Q: What is the target, and which part of it is involved?

A: It is a DUF1840 domain-containing protein from Paraburkholderia, possibly a single domain of it. The site combines strands, loops and helix residues, mixing hydrophobic and polar side chains.

Q: The target sequence is: MLVTFQSPATPDVVMLRDLAQYLLGLIGKRLDRQGVIVHNDLPEAIRRLEAAIEDDAQSGTVYETPTSRADHHKSGLSQRAWPFLDMLREAKRQDADILWGL

The starting antibody Fv is: VH: EVQLQQSGPELVKPGASVKVSCKASGYTLTVDFRYWVKQSHGKSLEWIGYIITNIGSTSYNQKFKGKATLTVDKSSSTAFMHLNSLTSEDSAVYYCARGSQGGFNAFAYWGQGTSVTVSS VL: DIVLTQSPASLAVSLGQRATISCKASQSVSGSLRNKKNWYQQKPGQPPKLLIYAVSNLASAIPARFSGSGSGTDFTLNIHPVQEEDAATYYCQQYFYKPYTFGGGTKLEIK

A model of the two together, with the target as the first chain:
């Protein structure tokens, strides 16, 4: 089952229900049949998601294989969350809300 | 079917305040944006702002900050717009509007409008 | 603020002909992925009525003689064939950048 996130500020972001539930949980939201991330909540949502991505990257450092001098190993969460994080950042920049529906 | 019912016309003196209501009936959305729009006689439409009625979160056109205050009675799905310190420039028809299920920011449903006339 | 400039301000069109109304935004508001522009019809004494959303999609119960298109800063509403009931004022709207703004309107008359 797919969940679609919409905002005036961005293209749609579509993901599987399980990922949507997980990412919303990270920012303190539940996957209701329909919901909203209001523009005033975006700074905190971004902080929470960024922190979770950082924590995931640190837990993976034990097994990391650095690929360059910049040490750009990306965790599984970073790659899976990136479209949603980009949406949050752009919506914040434009003071827009984000809506979803199942 | 969704219907938006607005309060009746207002004739008031300069300096007064008015409160316009907008009650939704029919199908309700879990997330319900209620938009407010001003139309001066013979002129185009101006977006005032919106309120998300189930939460109370608002967004305003900067032009109307200080002039308009949006509130909601969540239990009745009724949105209110308070206009203060009225002048003749505030004389207009004021509409409320609501998005459709498939287009959150397209104004698919409109109230009948509320005429506010400020006369000295 | 994004200013929407409609042209013409008014037009008279014979029954069955084509009416074309254009709207130009003061700046580019999206690439092809950010199509946040609508069209509304308003008859005297009535609220606006949504015709077209997201540039080219017909709103519910709107006849197929209405169509929309656009590229870049320009988008248009077409009515073909024009009918008596189409006499009204038409407004374009953008909702990509706050504040959301409307065009100045185009009055369509039937000859």
């Amino acid at each position: 089952m797919l969940v679609t996130f919409q905002s005036p500020a961005t293209p749609d972001v579509v993901m599987l229900r399980d990922l949507a539930q997980y990412l919303l949980g990270l920012i303190g939201k539940r996957l209701d049949r329909q919901g909203v991330i209001v523009h005033n909540d975006l700074p905190e949502a971004i902080r929470r998601l960024e922190a979770a991505i950082e924590d995931d990257a640190q837990s993976g450092t034990v097994y990391e294989t650095p690929t360059s001098r910049a040490d750009h190993h990306k965790s599984g969460l970073s790659q899976r969350a990136w479209p949603f994080l980009d949406m949050l950042r752009e919506a914040k920049r434009q003071d827009a809300d984000i809506l979803w529906g199942l | 079917e969704v219907q938006l019912q607005q309060s009746g016309p207002e004739l008031v003196k300069p300096g007064a305040s008015v409160k316009v209501s907008c009650k939704a009936s029919g199908y309700t959305l879990t997330v319900d944006f209620r938009y407010w729009v001003k139309q001066s006689h013979g002129k185009s439409l101006e977006w005032i702002g919106y309120i998300i009625t189930n939460i109370g979160s608002t967004s305003y056109n900067q032009k109307f900050k200080g002039k308009a205050t949006l509130t909601v009675d969540k239990s009745s799905s009724t949105a209110f717009m308070h206009l203060n310190s009225l002048t003749s420039e505030d004389s207009a028809v004021y509409y409320c509007a609501r998005g459709s299920q498939g287009g959150f920011n397209a104004f698919a449903y409109w109230g009948q409008g509320t005429s506010v006339t400020v006369s000295s | 603020d994004i200013v929407l400039t409609q042209s013409p301000a008014s037009l008279a069109v014979s029954l069955g002909q084509r009416a074309t109304i254009s709207c130009k935004a003061s700046q580019s508001v999206s690439g092809s992925l950010r199509n946040k522009k609508n069209w509304y019809q308003q008859k005297p004494g009535q609220p606006p009525k949504l015709l077209i959303y997201a540039v080219s999609n017909l709103a519910s119960a709107i006849p197929a003689r209405f169509s929309g298109s656009g590229s870049g800063t320009d988008f248009t509403l077409n009515i073909h064939p024009v009918q008596e009931e189409d006499a009204a004022t038409y407004y374009c709207q953008q909702y990509f950048y706050k504040p959301y703004t409307f065009g100045g309107g185009t009055k369509l008359e039937i000859k």

How should I read the results?

A: All structures and binding effects here are computed, not measured in a laboratory. Binder residues carry HC (heavy chain) or LC (light chain), numbered sequentially along each; unprefixed residues are the target's. Each candidate is compared with the reference, the best design so far.

Q: HC N105 in CDR-H3 grazes P8, while LC A59 makes no steady contact. Do HC N105F and LC A59Q leave affinity intact?

A: Predicted affinity actually increases, and this becomes the reference. HC F105 packs on P8, while LC Q59 stays clear of the target. Ring-on-proline packing is the likelier cause, though neither edit is isolated.

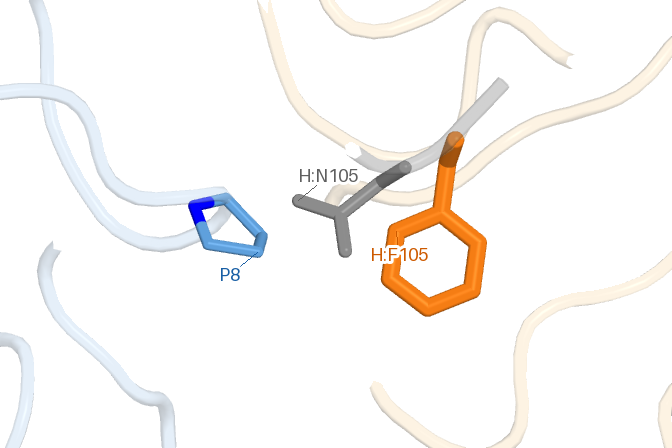
HC N105F beside P8, with the old side chain gray, the new one orange and target residues blue. The close-ups each come from a single predicted structure, whose polar contacts are dashed; the discussion ignores those that don't recur across predictions.

Q: LC K36 hydrogen-bonds to the S7 and T10 backbone and, like LC Y95, packs on P8. How does the candidate with LC K36E and LC Y95K bind?

A: More weakly than the reference, in the model. Both new residues only skim P8, and the hydrogen bonds disappear. Uncovering the proline probably contributes.

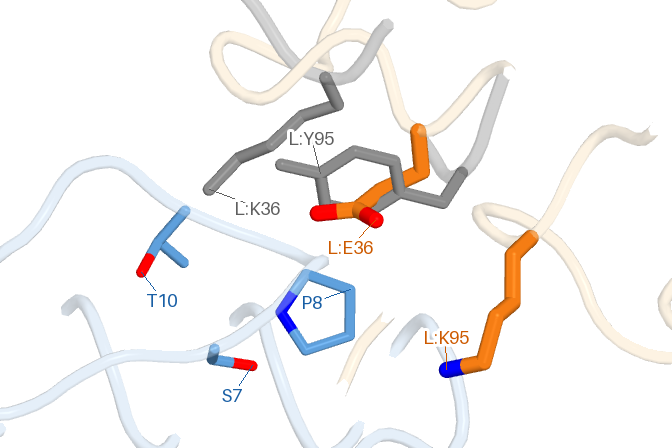
LC K36E and LC Y95K with S7, P8 and T10.

Q: HC L29 brushes Q34, and LC S32 rests on P11. Characterise the outcome of HC L29Y with LC S32N.

A: Predicted binding is essentially unchanged, so the reference stays. HC Y29 packs on Q34 and LC N32 keeps P11, but HC F104 loses contacts, perhaps offsetting any gain.

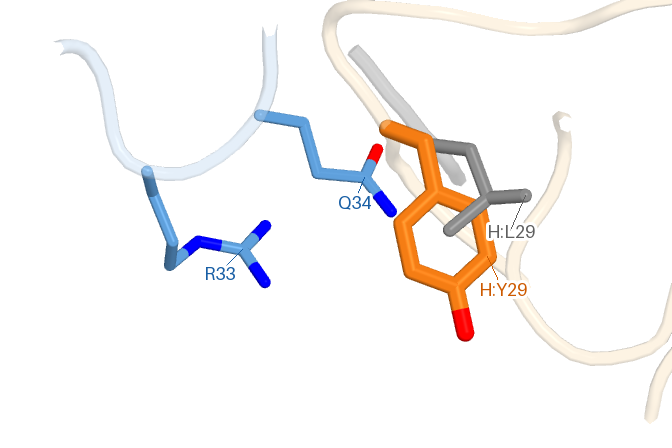
HC L29Y with R33 and Q34.

Q: HC I52 lightly touches V36, V38 and D97. Would HC I52D, together with HC L29T near Q34, strengthen the grip?

A: No, the predicted grip weakens sharply, and no reliable pose emerges. An aspartate beside two valines and an acid is plausibly unfavorable, though either edit could be responsible.

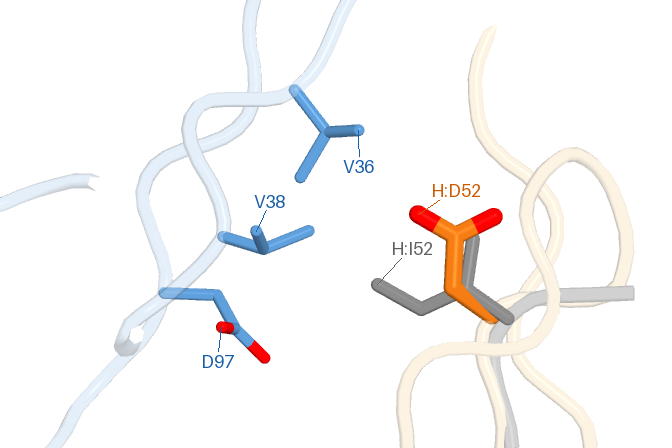
HC I52D laid onto the reference pose, with V36, V38 and D97.

Q: Back to LC K36, which contacts S7, P8 and T10. Does LC K36W alone leave affinity intact?

A: Computed affinity rises, making this the reference. Tryptophan gives up the hydrogen bonds but packs on P8. CDR-H3 also readjusts: HC G103 gains a backbone hydrogen bond to Q6, and HC F105 reaches Q6 and S7, while HC F104 loses contacts. A broad ring apparently suits this loop better than lysine does.

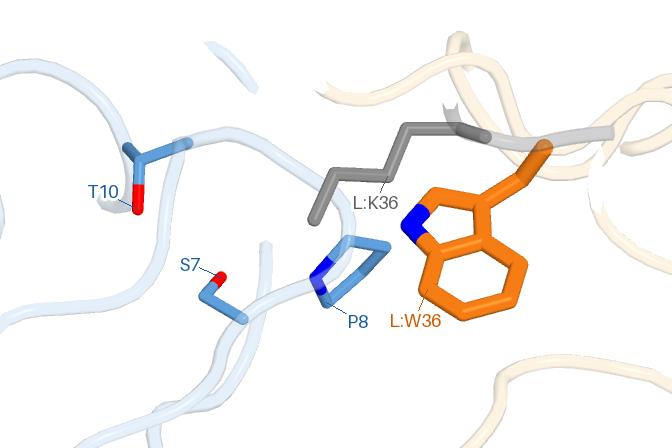
LC K36W with S7, P8 and T10.

Q: HC S57 sits against V38; HC R34 has no steady contact. Describe the candidate with HC R34M and HC S57H.

A: It is predicted to bind more weakly and is set aside. HC M34 makes no steady contact either. HC H57 keeps V38, reaches N40 and hydrogen-bonds to H39, but the HC T58 backbone loses its own bond to H39, possibly a poor trade.

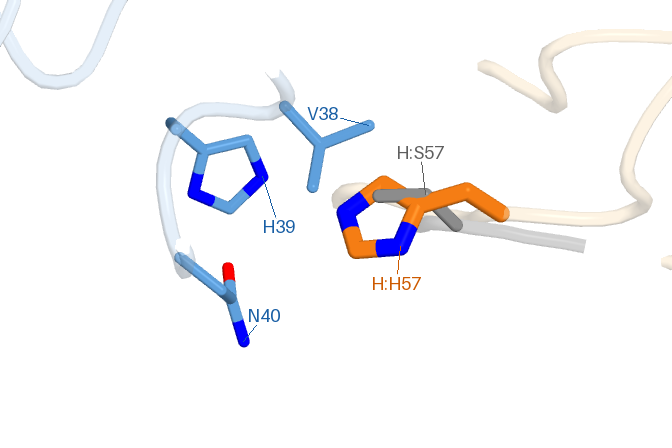
HC S57H with V38, H39 and N40.

Q: HC G103 bonds to Q6 through its backbone. What is the outcome of HC G103N?

A: Unchanged binding is predicted, and the edit is not kept. The bond goes while HC F104 picks up L102, suggesting that the bond is dispensable or compensated.

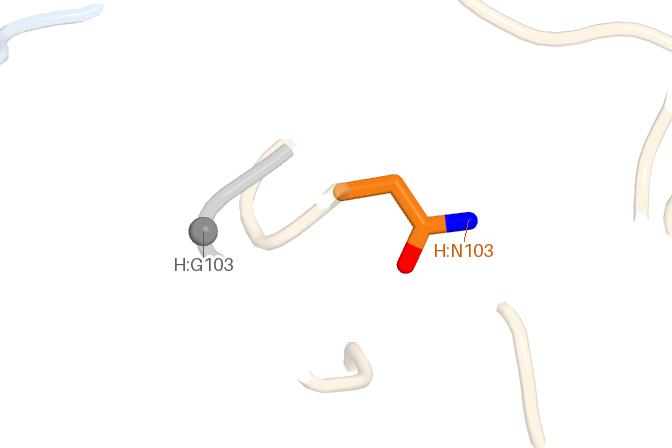
HC G103N, with the old binder laid onto the new pose and no target residue near enough to draw.

Q: HC V31 in CDR-H1 lies against G35 and V36. Would HC V31A strengthen the grip?

A: No, predicted binding falls steeply. The pose shifts, and alanine contacts L99 instead. Valine's branched side chain probably seats the binder on this strand, and a lone methyl seems too small.

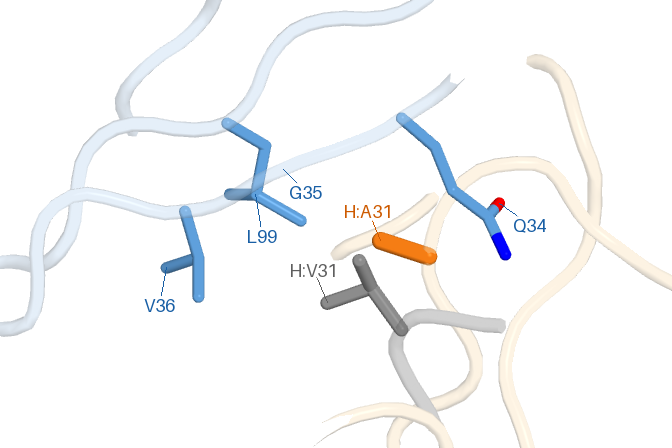
HC V31A with Q34, G35, V36 and L99.

Q: HC F33 packs on D97 and L99, and HC Y50 hydrogen-bonds to D97. Do HC F33L and HC Y50I leave affinity intact?

A: No, computed affinity drops heavily, with no dependable pose. Both rings and the hydroxyl vanish together, likely leaving D97 without a polar partner.

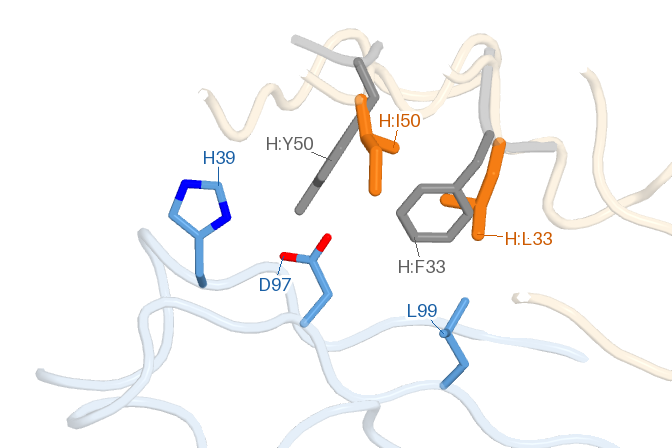
HC F33L and HC Y50I with H39, D97 and L99.

Q: HC G102 has no steady contact, and LC L33 packs on P11. How does the candidate with HC G102R and LC L33Q bind?

A: About as the reference does, by prediction, so neither edit is kept. HC R102 skims Q6 and L102, LC Q33 grazes P11, and HC G103 releases Q6. These contacts look peripheral.

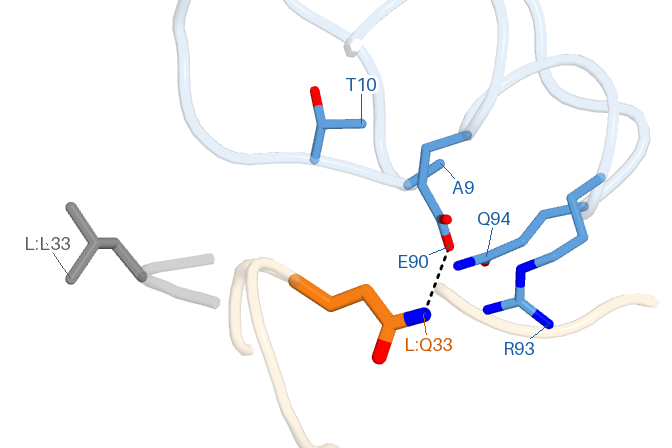
LC L33Q, with the old binder laid onto the new pose, alongside A9, T10, E90, R93 and Q94.

Q: HC I55 covers V36 and V38, and LC Y97 packs on Q94. Characterise HC I55Y with LC Y97Q.

A: Modelled binding is roughly unchanged, and the reference stands. HC Y55 still covers both valines, presumably replacing isoleucine's hydrophobic surface. LC Q97 only brushes Q94, at little apparent cost.

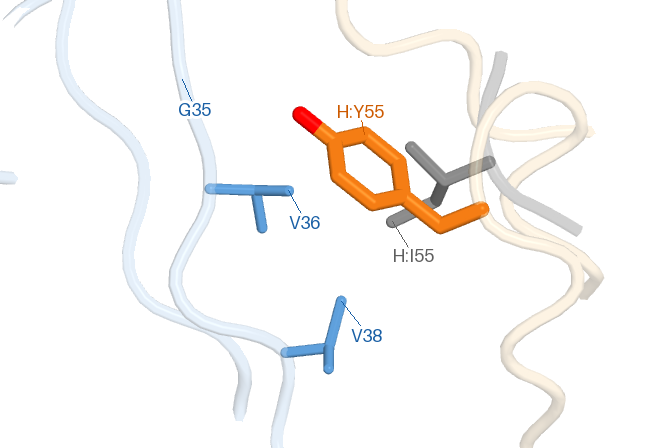
HC I55Y with G35, V36 and V38.

Q: Would HC I55K, at that same valine contact, strengthen the grip alongside LC Y100G, where the tyrosine grazes P8?

A: No, the predicted grip is far weaker, and the pose is unresolved. A charge may suit the valines poorly, or glycine may remove support from CDR-L3; the effects cannot be separated.

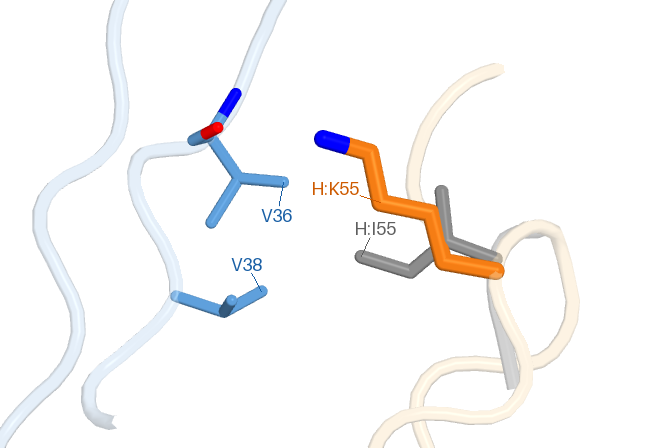
HC I55K laid onto the reference pose, with V36 and V38.

Q: HC F105 spans Q6, S7, P8 and L99. LC R34 packs on P11 and forms a salt bridge with D12. Do HC F105H and LC R34L leave affinity intact?

A: No, predicted affinity drops greatly. Neither replacement holds a steady contact. Histidine may be too polar for this patch and leucine cannot pair with D12, so both could contribute.

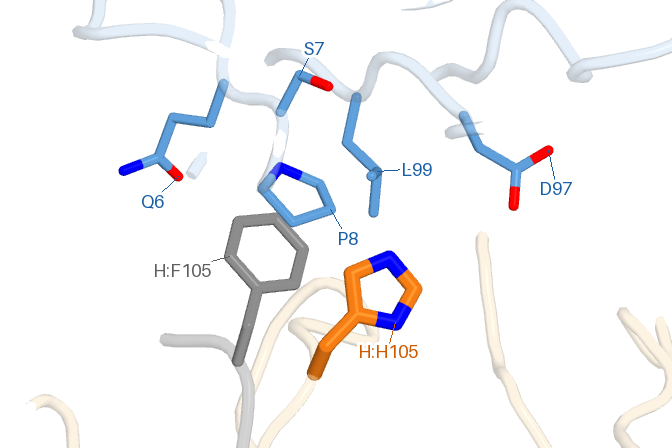
HC F105H with Q6, S7, P8, D97 and L99.

Q: HC V31 meets G35 and V36, and HC F33 meets D97 and L99. Describe the candidate with HC V31I and HC F33Y.

A: It is predicted to bind more tightly and becomes the reference. HC I31 keeps valine's contacts, while HC Y33 retains L99 and hydrogen-bonds to D97. Fuller packing, the added hydroxyl or both may explain the gain.

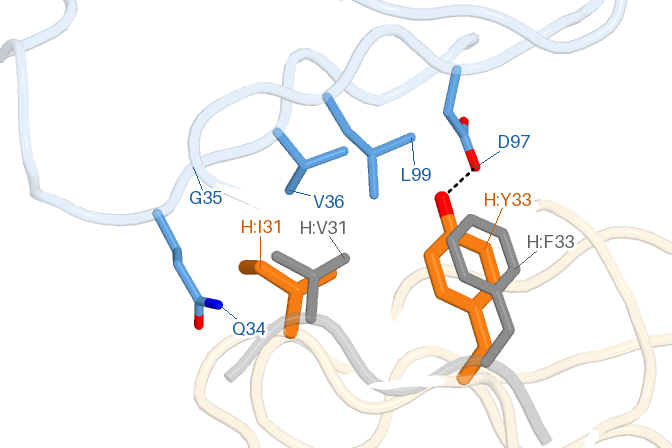
HC V31I and HC F33Y with Q34, G35, V36, D97 and L99.

Q: LC Y95 rests on P8. What is the outcome of LC Y95V?

A: Impaired binding is predicted, so tyrosine stays. Valine scarcely reaches P8. Like the earlier lysine, it lacks the flat face that seems to suit proline.

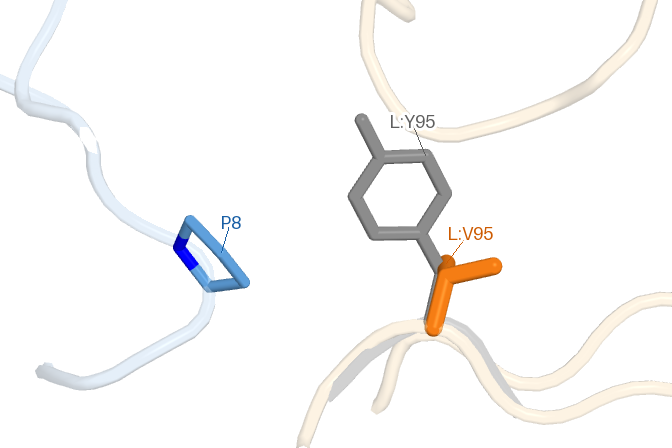
LC Y95V beside P8.

Q: LC K98 packs on D95, forms a salt bridge with it and hydrogen-bonds to its backbone. Would LC K98L strengthen the grip?

A: No, it greatly weakens the predicted grip. Leucine still touches D95 but makes neither polar interaction, so lysine's charged tip is probably what matters.

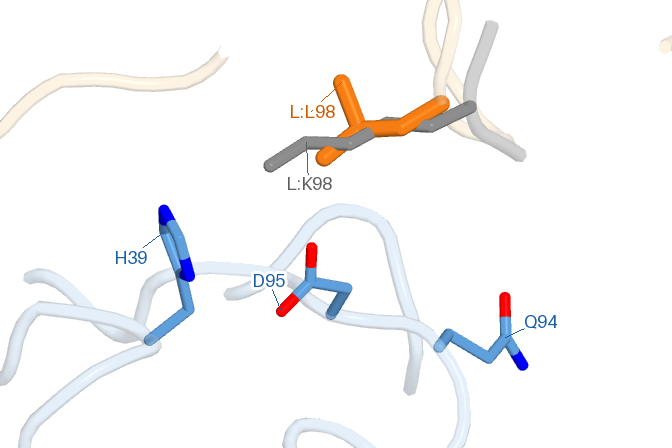
LC K98L with H39, Q94 and D95.

Q: HC T30 packs on and hydrogen-bonds to Q34, and HC S57 meets V38. Do HC T30N and HC S57R leave affinity intact?

A: No, computed affinity drops, and the reference stays. HC N30 bonds to Q34 through its backbone, and HC R57 keeps V38 and adds a salt bridge with D41. As with histidine there, the HC T58 bond to H39 is lost, hinting that bulk disturbs it.

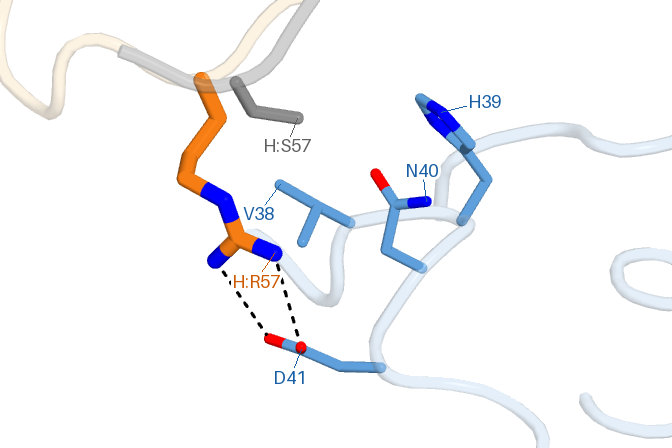
HC S57R with V38, H39, N40 and D41.

Q: Which design is best overall?

A: The one carrying HC V31I, HC F33Y, HC N105F, LC K36W and LC A59Q. It has a confidently modelled interface and is predicted to bind far better than the start.

Its sequence is: VH: EVQLQQSGPELVKPGASVKVSCKASGYTLTIDYRYWVKQSHGKSLEWIGYIITNIGSTSYNQKFKGKATLTVDKSSSTAFMHLNSLTSEDSAVYYCARGSQGGFFAFAYWGQGTSVTVSS VL: DIVLTQSPASLAVSLGQRATISCKASQSVSGSLRNWKNWYQQKPGQPPKLLIYAVSNLQSAIPARFSGSGSGTDFTLNIHPVQEEDAATYYCQQYFYKPYTFGGGTKLEIK

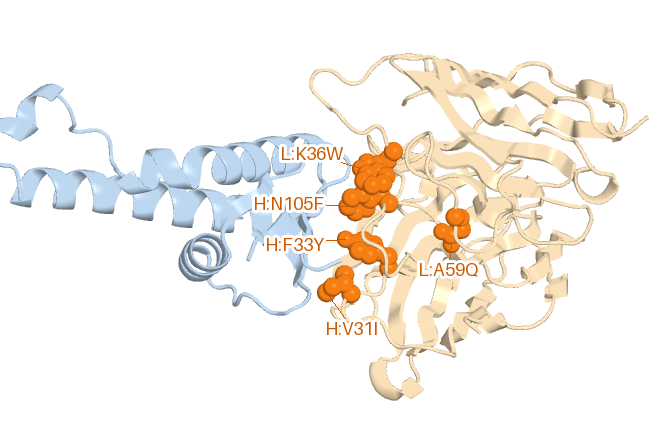
The final complex, with the target pale blue, the binder pale orange and side chains that differ from the start as orange spheres.

Q: What does this target want from a binder?

A: The predictions favor aromatic rings around P8, from HC F105, LC W36 and LC Y95, and a branched hydrophobic residue at HC 31 against G35 and V36. They favor polar partners for the acids: HC Y33 and HC Y50 for D97, and LC K98 for D95.

They argue against shrinking HC 31, stripping those rings or removing the LC K98 charge. Less certainly, since the edits come in pairs, they disfavor charges at HC 52 and HC 55 beside the valines, and bulk at HC 57.